# Building an antibody against a bacterial adenylyl-sulfate kinase, one change at a time

The residue that stands out at this site is an arginine on a target helix, gripped by the antibody light chain through two aromatic rings and an acid. The target is adenylyl-sulfate kinase from bacteria, and the binder is an antibody Fv with a heavy and a light chain. Every structure and ranking here is a model's prediction; no experiment has tested any of it.

Target sequence: MLIIFGGLPGSGKSTIAQALALELQTTYLRLDSIEQAIRSASSLPVGADVGPAGYVVLYRIAVDNLRLGRTVIADTVNSIDITRAAFRATAREANRAFIEVEIMCSDKTVHQHRAESRVSTVEGLIPPTWNQIQARKFEPWTPDLRIDTTLLSVEESVMEIMKLVKQVRTDQT

Starting design, heavy then light chain: VH: QVQLQESGPGLVKPSQTLSLTCTVSAYSYYLKIFWNWIRQHPGKGLEWIGYIDTEGDTDYNPSLKSRVTISRDTSKNQFSLKLSSVTAADTAVYYCARRLRYTRFASWGQGTTLTVSS VL: DIQMTQSPSSLSASVGDRVTITCRASQNIFNELAWYQQKPGKVPKPLIYSANRLKSGVPSRFSGSGSGTDFTLTISSLQPEDVATYFCHQYFDDKSTFGAGTKLELK

Here is the predicted structure of the unmutated complex.
Amino acid sequence: MLIIFGGLPGSGKSTIAQALALELQTTYLRLDSIEQAIRSASSLPVGADVGPAGYVVLYRIAVDNLRLGRTVIADTVNSIDITRAAFRATAREANRAFIEVEIMCSDKTVHQHRAESRVSTVEGLIPPTWNQIQARKFEPWTPDLRIDTTLLSVEESVMEIMKLVKQVRTDQT
Amino acid sequence: QVQLQESGPGLVKPSQTLSLTCTVSAYSYYLKIFWNWIRQHPGKGLEWIGYIDTEGDTDYNPSLKSRVTISRDTSKNQFSLKLSSVTAADTAVYYCARRLRYTRFASWGQGTTLTVSS
Amino acid sequence: DIQMTQSPSSLSASVGDRVTITCRASQNIFNELAWYQQKPGKVPKPLIYSANRLKSGVPSRFSGSGSGTDFTLTISSLQPEDVATYFCHQYFDDKSTFGAGTKLELK
């Protein structure tokens, strides 16, 4: 199964995705880690945009792990239809089920506080500023599950995603 | 486990509006669900009528679209089918059924027979 | 809209026969196809999902194959309890469509 996350930086997405990965003991793929590795291995400026390269790497690794029968969590912003369609194509290429999960934070004050106070676990990564997050394009999306972290804790959010995972598995098994 | 139960009049006269209601068990408000109506004529196959989703968006079978309305009452955990200008050809077993966007129908109601007879 | 063409419309076979039922989609639906069994007066029962994956509790004599546009349900050795109507269902898009059904009977 491919578990496809989407959400702006500071929404709580990576915290929930990591907690879910621990609970399910899955392969966890984080775009920020991949993009930072690309920047560090090349002569790119700090914070440089690497275009689609990080996503292309993530799609390839995801297919490999899905074909081995592993559940894969894809932790990315996933803000536009191009990447969303590519994730669905990734799961279909591996002949595996997928679910789409959007993480959002509707309280702008809470979102800003989280974004400005978070500590990155990706070595050398500079987190985006609140202004950069607000300027980020996030196209309207119709995911399988939409979680508002203003309303749900990390534990509650993981519980809702696990219910969906179990339901998809039960409906198909 | 999501459970679905159809209810309706059982008998409707020609030219009237058929009205059916599906009552669903309580469920997560965060999940995009497609709430569907499906019918089966005597001795025939399944015909998809349409859906209403969690956000209230609807879509219908083109062959029925001019006569069909699907609506919901979220406060009662219900969704409903209205089919106008019925004829004997609308006699069928009517099912409500639930799916997620990329899955099969996993939960069905038991079905309710509707007869159109003068 | 996606059209599903199912054949044959009816089929008679003997106990122990290999039975095949086919569905063709009007466009590529990848593997997003299910097979259902329905006995008279009962709701449809899922057999197969993702074209070739057997639902838990379904006998191993049932199998599915195909992808893209052409799909097959196979019963390797027909049993008396397999007398039913069989449907394919595409769930690739939000509009669901079914095959017309195949009524399977014993000779």
């Amino acid at each position: 199964m491919l578990i496809i996350f989407g959400g702006l930086p500071g929404s709580g997405k990576s915290t929930i995705a990591q907690a879910l990965a621990l609970e399910l003991q899955t392969t966890y793929l984080r775009l920020d880690s991949i993009e930072q590795a690309i920047r560090s291995a090349s002569s790119l400026p700090v914070g440089a945009d690497v275009g689609p390269a990080g996503y292309v790497v993530l799609y390839r690794i995801a297919v490999d792990n899905l074909r081995l029968g592993r559940t894969v969590i894809a932790d990315t912003v996933n803000s536009i239809d191009i990447t969303r369609a590519a994730f669905r194509a990734t799961a279909r290429e591996a002949n595996r089920a997928f679910i789409e999960v959007e993480i959002m934070c509707s309280d702008k004050t809470v979102h800003q506080h989280r974004a400005e106070s978070r500590v990155s676990t990706v070595e050398g990564l500079i987190p985006p500023t609140w202004n950069q997050i607000q300027a980020r394009k996030f196209e309207p999306w119709t995911p399988d599950l939409r979680i508002d972290t203003t309303l749900l804790s990390v534990e509650e959010s993981v519980m809702e995603i696990m219910k969906l995972v179990k339901q998809v598995r039960t409906d198909q098994t | 486990q999501v459970q679905l139960q159809e209810s309706g009049p059982g008998l409707v006269k020609p030219s009237q509006t058929l009205s059916l209601t599906c009552t669903v068990s309580a469920y997560s408000y965060y999940l995009k669900i497609f709430w569907n109506w499906i019918r089966q004529h005597p001795g025939k196959g399944l015909e998809w009528i349409g859906y209403i989703d969690t956000e209230g968006d609807t879509d219908y079978n083109p062959s029925l679209k001019s006569r069909v309305t699907i609506s919901r009452d979220t406060s009662k955990n219900q969704f409903s089918l209205k089919l106008s200008s019925v004829t004997a050809a609308d006699t069928a077993v009517y099912y409500c059924a639930r799916r997620l966007r990329y899955t099969r129908f996993a939960s069905w109601g038991q079905g309710t027979t509707l007869t159109v007879s003068s | 809209d996606i059209q599903m063409t199912q054949s044959p419309s009816s089929l008679s076979a003997s106990v122990g026969d290999r039975v095949t039922i086919t569905c063709r989609a009007s466009q590529n639906i990848f593997n997003e196809l299910a097979w259902y069994q329905q006995k008279p007066g009962k709701v449809p029962k899922p057999l197969i999902y993702s074209a070739n994956r057997l639902k838990s509790g379904v006998p191993s004599r049932f199998s599915g194959s195909g992808s893209g546009t052409d799909f097959t349900l196979t019963i390797s050795s027909l049993q008396p309890e397999d007398v039913a109507t069989y449907f394919c269902h595409q769930y690739f898009d939000d509009k669901s469509t079914f095959g017309a059904g195949t009524k399977l009977e014993l000779k």

Numbering runs sequentially along each chain as shown. The arginine is target Arg92, and in the starting model light Phe30, Glu32 and Phe92 all touch it. The heavy chain covers a different patch: target Thr142, Asp144 and Arg146, the helix residues Glu160 and Leu164, and the tail around Asp171 and Thr173. Each design below is compared with the template, meaning the best design so far.

## 1. Light F92Y

With light F92Y, in CDR-L3, the design is level with the template by the score, and the template stays as it was. Phe92 packs against target Arg92, and Tyr92 does the same. The likely reason for the tie is that tyrosine keeps the aromatic ring and adds only a hydroxyl.

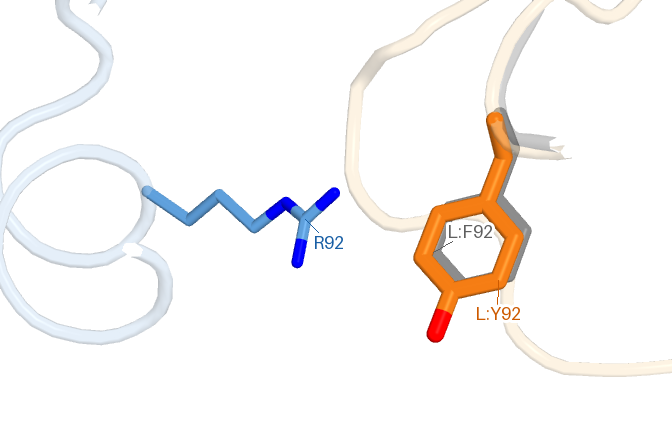
Light F92Y beside target Arg92, with the old side chain in gray, the new one in orange and the target in blue. Only one of the repeated predictions is pictured each time, with dashes for its possible hydrogen bonds; the text follows the consensus of the predictions, so the two can differ.

## 2. Light R53G with light F92L

Pairing light R53G (CDR-L2) with light F92L gives a design that is again level by the score, so neither mutation is kept. Arg53 hydrogen-bonds to the backbone of target Asn95 but sits near target Arg96, a like charge. Gly53 has no steady contact, and Leu92 only grazes Arg92. Perhaps losing the hydrogen bond is offset by relief from the charge clash.

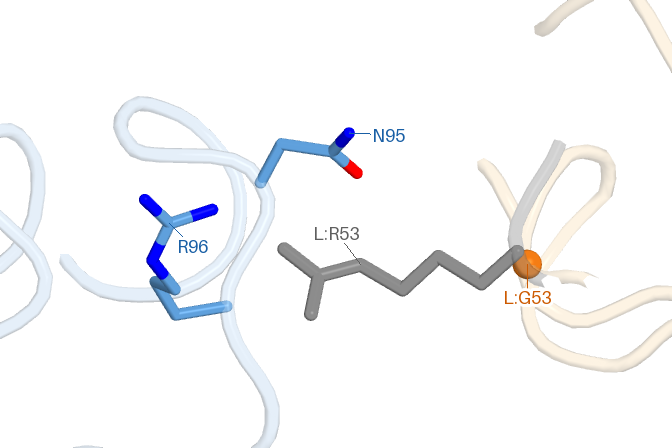
Light R53G, with target Asn95 and Arg96.

## 3. Heavy L100V with light S56M

Heavy L100V (CDR-H3) and light S56M (CDR-L2) together make a design far inferior by the score, and the template stands. Leu100 has only slight contact with target Leu164, Gln167 and Val168. Ser56 packs on target Thr173 and shares a backbone-to-backbone hydrogen bond with it. In the new model neither residue can be placed reliably. Methionine is much bulkier than serine, which may matter beside Thr173, but the pair cannot be separated.

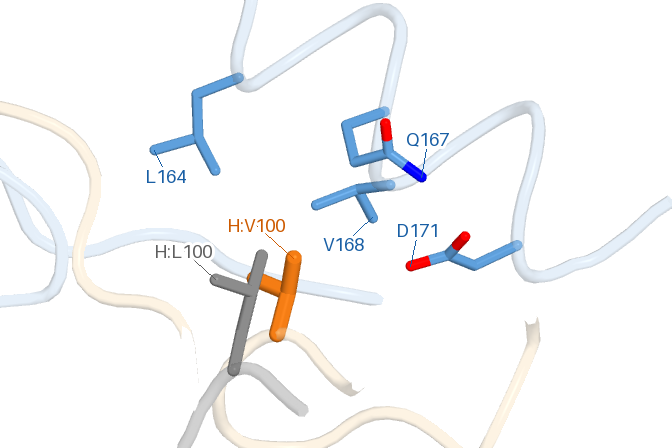
Heavy L100V, with target Leu164, Gln167, Val168 and Asp171.

## 4. Heavy K32R

Heavy K32R, in CDR-H1, yields a design superior by the score, and it becomes the template. Lys32 already packs on target Thr142 and Asp144 and has a backbone-to-backbone hydrogen bond with Asp144. Arg32 keeps all of that and adds hydrogen bonds to Thr142, to both its backbone and its side chain. The binder also shifts a little, and heavy Arg104 now forms a salt bridge with target Asp171. Arginine probably helps because it keeps the positive charge near Asp144 while offering more hydrogen-bonding groups.

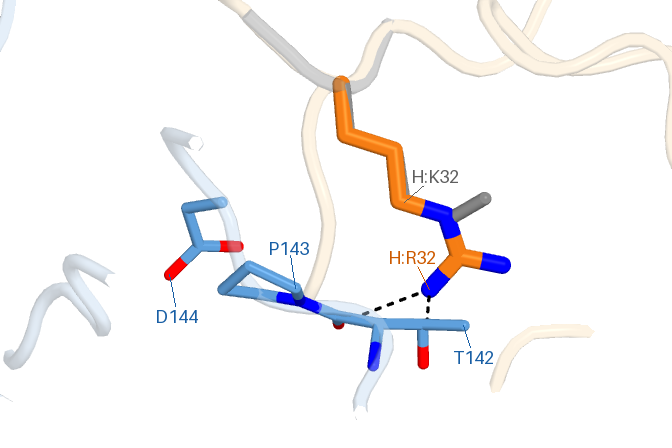
Heavy K32R, with target Thr142, Pro143 and Asp144.

## 5. Heavy R32N

Heavy R32N, at the position just changed, makes the design far inferior by the score; Arg32 stays. Asn32 still packs on target Asp144, but the hydrogen bonds to Thr142 and the backbone pairing with Asp144 are gone. The salt bridge from heavy Arg104 to Asp171 goes too. Asparagine is shorter and uncharged, so it is presumably a weaker partner for this acidic spot than either lysine or arginine.

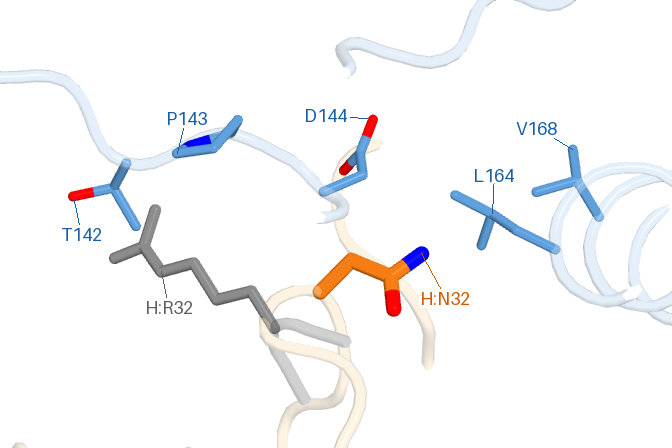
Heavy R32N, with target Thr142, Pro143, Asp144, Leu164 and Val168.

## 6. Heavy R101L with heavy Y102T

Heavy R101L and heavy Y102T, neighbors in CDR-H3, give a design far inferior by the score, and both are dropped. In the template, Arg101 forms a salt bridge with target Glu100 and hydrogen-bonds to the backbone of Thr142, despite lying near the like charge of Arg88. Leu101 merely brushes Asp144. Tyr102 packs on target Arg88 and Phe98, whereas Thr102 keeps Phe98 and loses Arg88. Leucine cannot pair with Glu100's charge, a plausible part of the cost, though the share of each mutation is unknown.

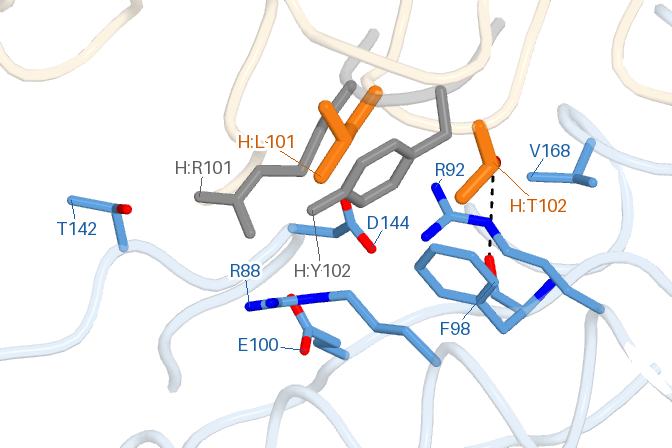
Heavy R101L and Y102T, with target Arg88, Arg92, Phe98, Glu100, Thr142, Asp144 and Val168.

## 7. Light N31Q with light F92W

By the score, the design carrying light N31Q (CDR-L1) and light F92W is inferior, and the template is unchanged. Gln31 keeps the hydrogen bond to target Asn95 and packs on it as well, while Trp92 still packs on Arg92. The contacts at the two mutated positions therefore don't explain the result. Elsewhere, the salt bridge between heavy Arg104 and target Asp171 disappears, as does light Tyr49's packing on Asp171.

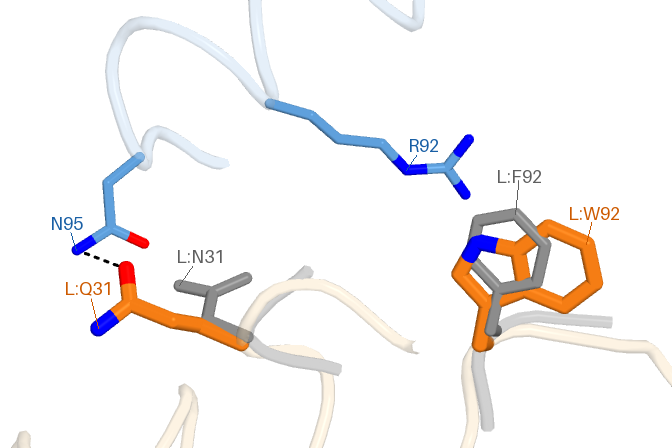
Light N31Q and F92W, with target Arg92 and Asn95.

## 8. Heavy E55Q with heavy R104N

Heavy E55Q (CDR-H2) and heavy R104N (CDR-H3) produce a design level with the template by the score, so neither is adopted. Glu55 forms a salt bridge with target Arg146; Gln55 replaces it with a hydrogen bond and packing. Asn104 loses Arg104's salt bridge with target Asp171 and finds no steady contact. Glutamine is close to glutamate in size and still polar, which may be why Arg146 tolerates it.

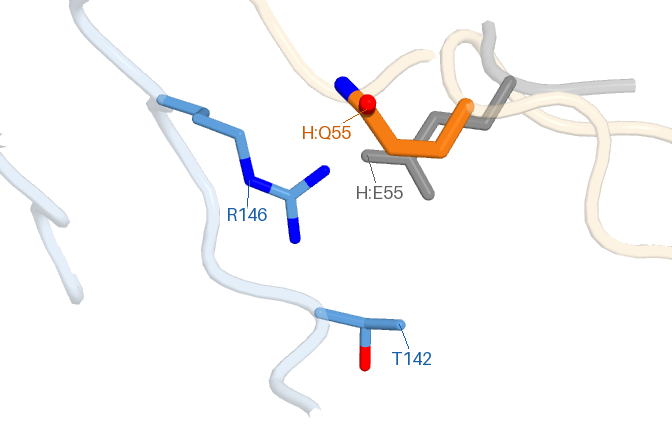
Heavy E55Q, with target Thr142 and Arg146.

## 9. Heavy Y30P with heavy L100F

The design with heavy Y30P (CDR-H1) and heavy L100F (CDR-H3) is far inferior by the score, and the template holds. Tyr30 packs on target Leu152 and Glu160 and has a backbone-to-backbone hydrogen bond with Arg146; Leu100 packs on Thr173. The model no longer settles on a dependable placement for the binder, so there are no new contacts to reason from, and the blame cannot be divided.

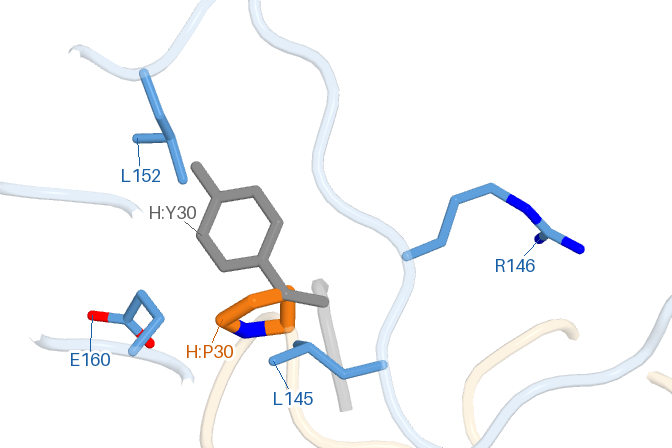
Heavy Y30P, with target Leu145, Arg146, Leu152 and Glu160.

## 10. Heavy R104Y with light F30Q

Heavy R104Y and light F30Q (CDR-L1) leave the design far inferior by the score, and both are discarded. Arg104 has its salt bridge with target Asp171, and Phe30 packs on target Arg92; neither replacement is placed reliably. Losing the charge at heavy 104 was tolerated in R104N, so it is a poor explanation by itself. Swapping an aromatic ring for a polar chain against Arg92 may contribute, but the pair leaves this open.

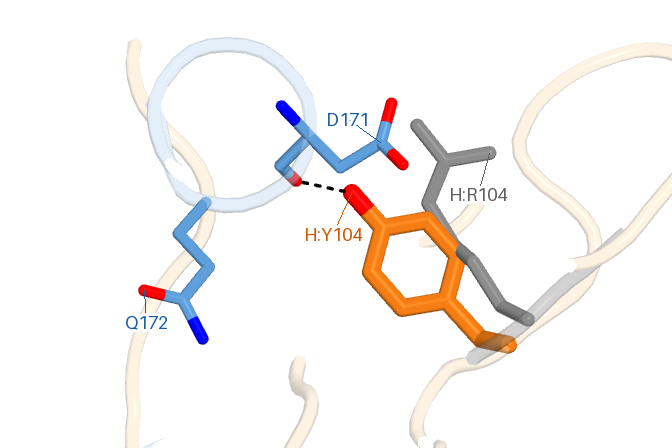
Heavy R104Y, with target Asp171 and Gln172.

## 11. Heavy Y30E with light F30V

Heavy Y30E and light F30V also give a design far inferior by the score, and the template is kept. Heavy Tyr30 sits against target Glu160, and light Phe30 against target Arg92. Once more the new residues have no trustworthy position. A glutamate at heavy 30 would bring a second negative charge close to Glu160, a likely penalty, although the loss of the light-chain ring could matter as much.

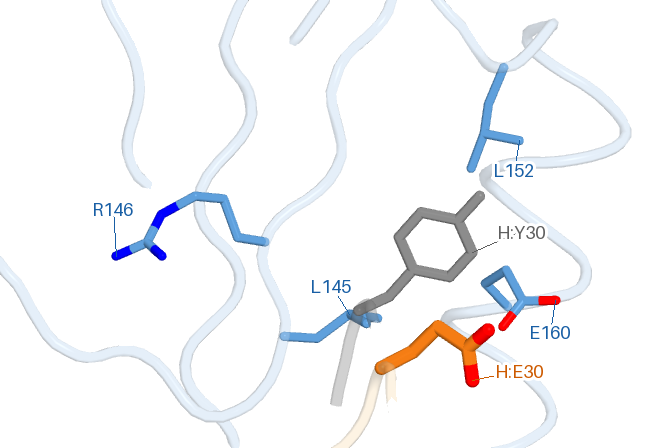
Heavy Y30E, with target Leu145, Arg146, Leu152 and Glu160.

## 12. Light F30Y with light N31Y

Light F30Y and light N31Y, side by side in CDR-L1, make a design superior by the score, and both enter the template. Tyr30 still packs on target Arg92 and now reaches Glu93. Tyr31 gives up Asn31's hydrogen bond to target Asn95 and packs on that residue instead. The gain may come from the larger aromatic surface over this stretch, but the two tyrosines were not tested apart.

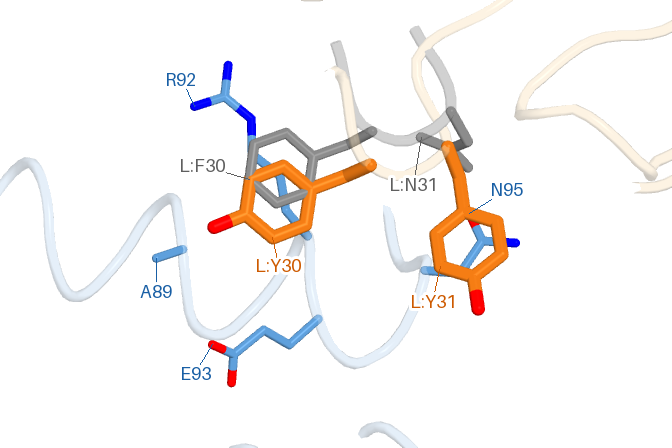
Light F30Y and N31Y, with target Ala89, Arg92, Glu93 and Asn95.

## 13. Heavy L100I

Heavy L100I alone leaves the design level by the score, and Leu100 remains. In this template Leu100 only skims target Leu164, Gln167 and Val168, while Ile100 packs on Gln167. Leucine and isoleucine are equal in size and both greasy, which probably accounts for the tie.

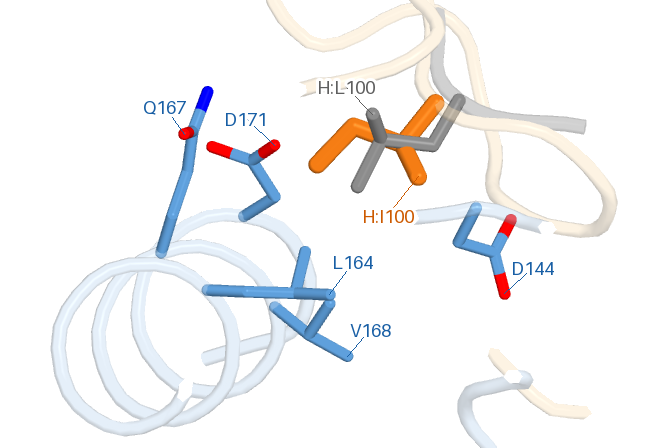
Heavy L100I, with target Asp144, Leu164, Gln167, Val168 and Asp171.

## 14. Heavy E55W with light R53Y

Combining heavy E55W with light R53Y gives a design inferior by the score; neither is carried forward. Trp55 packs on target Arg146 and hydrogen-bonds to the backbone of Pro143, but Glu55's salt bridge is lost. Tyr53 has no steady contact, and hydrogen bonds to target Asn95 from light Ser50 and Asn52 vanish too. Tryptophan is bulky and uncharged, so it may suit Arg146 less well than glutamate, though R53Y shares the suspicion.

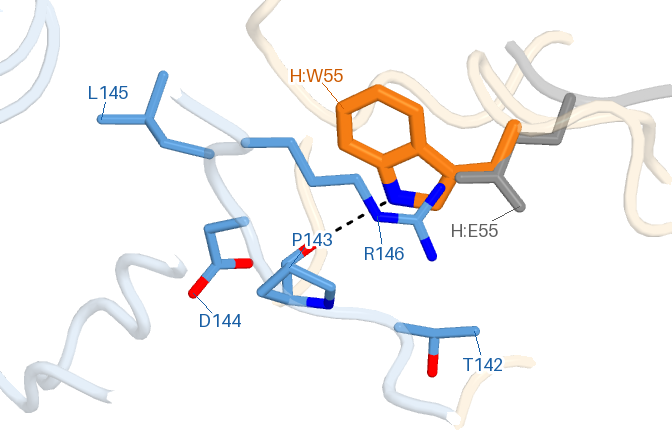
Heavy E55W, with target Thr142, Pro143, Asp144, Leu145 and Arg146.

## 15. Heavy Y30L with heavy T103R

With heavy Y30L and heavy T103R (CDR-H3), the design is superior by the score, and both join the template. Leu30 keeps the backbone pairing with target Arg146 and the packing on Glu160 but lets go of Leu152. Thr103 barely meets target Asp171; Arg103 forms a salt bridge with Asp144, hydrogen-bonds to the backbone of Phe98, and packs on Val168 and Thr173. The new positive charge facing Asp144 is a reasonable source of the gain, but Y30L was not isolated from it.

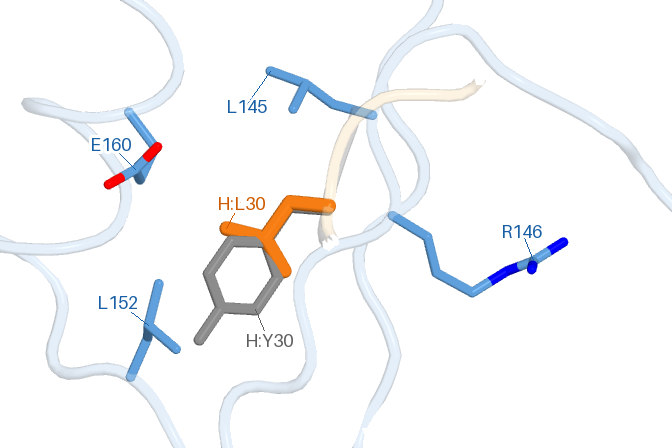
Heavy Y30L, with target Leu145, Arg146, Leu152 and Glu160.

## 16. Light E32D with light R53K

Light E32D (CDR-L1) and light R53K together are level with the template by the score, and the template stands. Asp32 keeps the packing and salt bridge with target Arg92. Lys53 keeps the hydrogen bond to Asn95's backbone and the uneasy closeness to Arg96. Both swaps preserve charge, which probably explains why so little changes.

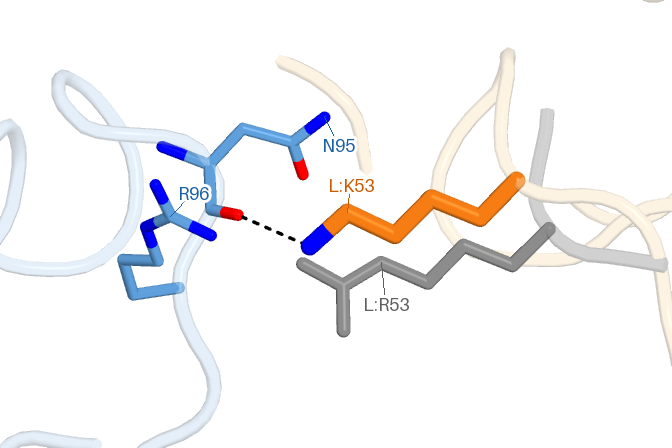
Light R53K, with target Asn95 and Arg96.

## The best design

The overall best is the template after heavy Y30L and T103R, which also carries heavy K32R and light F30Y and N31Y. It is far superior to the starting design by the score, and its interface is predicted with confidence.

Final design, heavy then light chain: VH: QVQLQESGPGLVKPSQTLSLTCTVSAYSYLLRIFWNWIRQHPGKGLEWIGYIDTEGDTDYNPSLKSRVTISRDTSKNQFSLKLSSVTAADTAVYYCARRLRYRRFASWGQGTTLTVSS VL: DIQMTQSPSSLSASVGDRVTITCRASQNIYYELAWYQQKPGKVPKPLIYSANRLKSGVPSRFSGSGSGTDFTLTISSLQPEDVATYFCHQYFDDKSTFGAGTKLELK

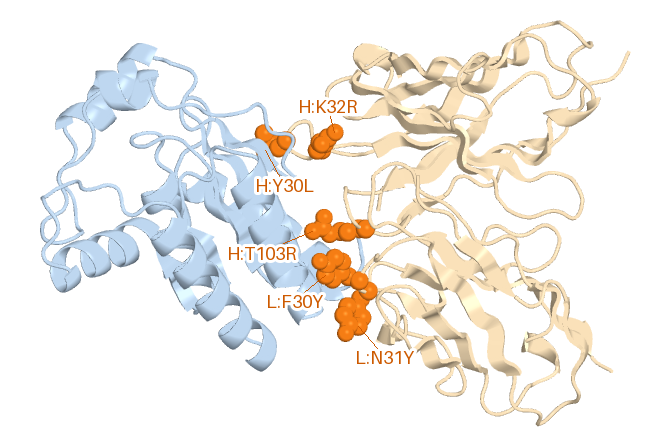
The whole final complex, with the target in pale blue, the binder in pale orange and the side chains that differ from the start as orange spheres.

## What this target wants from a binder

The clearest lesson is at heavy 32, where each change was tried alone: the predictions favor arginine over lysine beside target Thr142 and Asp144, and strongly disfavor asparagine. Arginine at heavy 103 also appears to suit Asp144, though it arrived with Y30L. At heavy 30, leucine belongs to a favored pair, while glutamate and proline belong to pairs that fail.

Heavy Arg101 and Tyr102 look worth keeping, since replacing both is costly. Heavy 55 favors a compact polar partner for target Arg146, glutamate or perhaps glutamine, rather than tryptophan. Heavy 100 accepts leucine or isoleucine; valine and phenylalanine appear only in failing pairs. The salt bridge from heavy Arg104 to target Asp171 seems dispensable, as asparagine is tolerated there, but tyrosine is a risk.

On the light chain, the predictions favor an aromatic residue at 30 against target Arg92, an acid at 32, and tyrosine at 31 near Asn95, with the doubt that positions 30 and 31 improved together. Light 92 is more forgiving: tyrosine is as good as phenylalanine, and even leucine is tolerated. Light 53 matters little, since glycine and lysine both pass. Light Ser56 is best left alone, because methionine there appears only in a failing pair.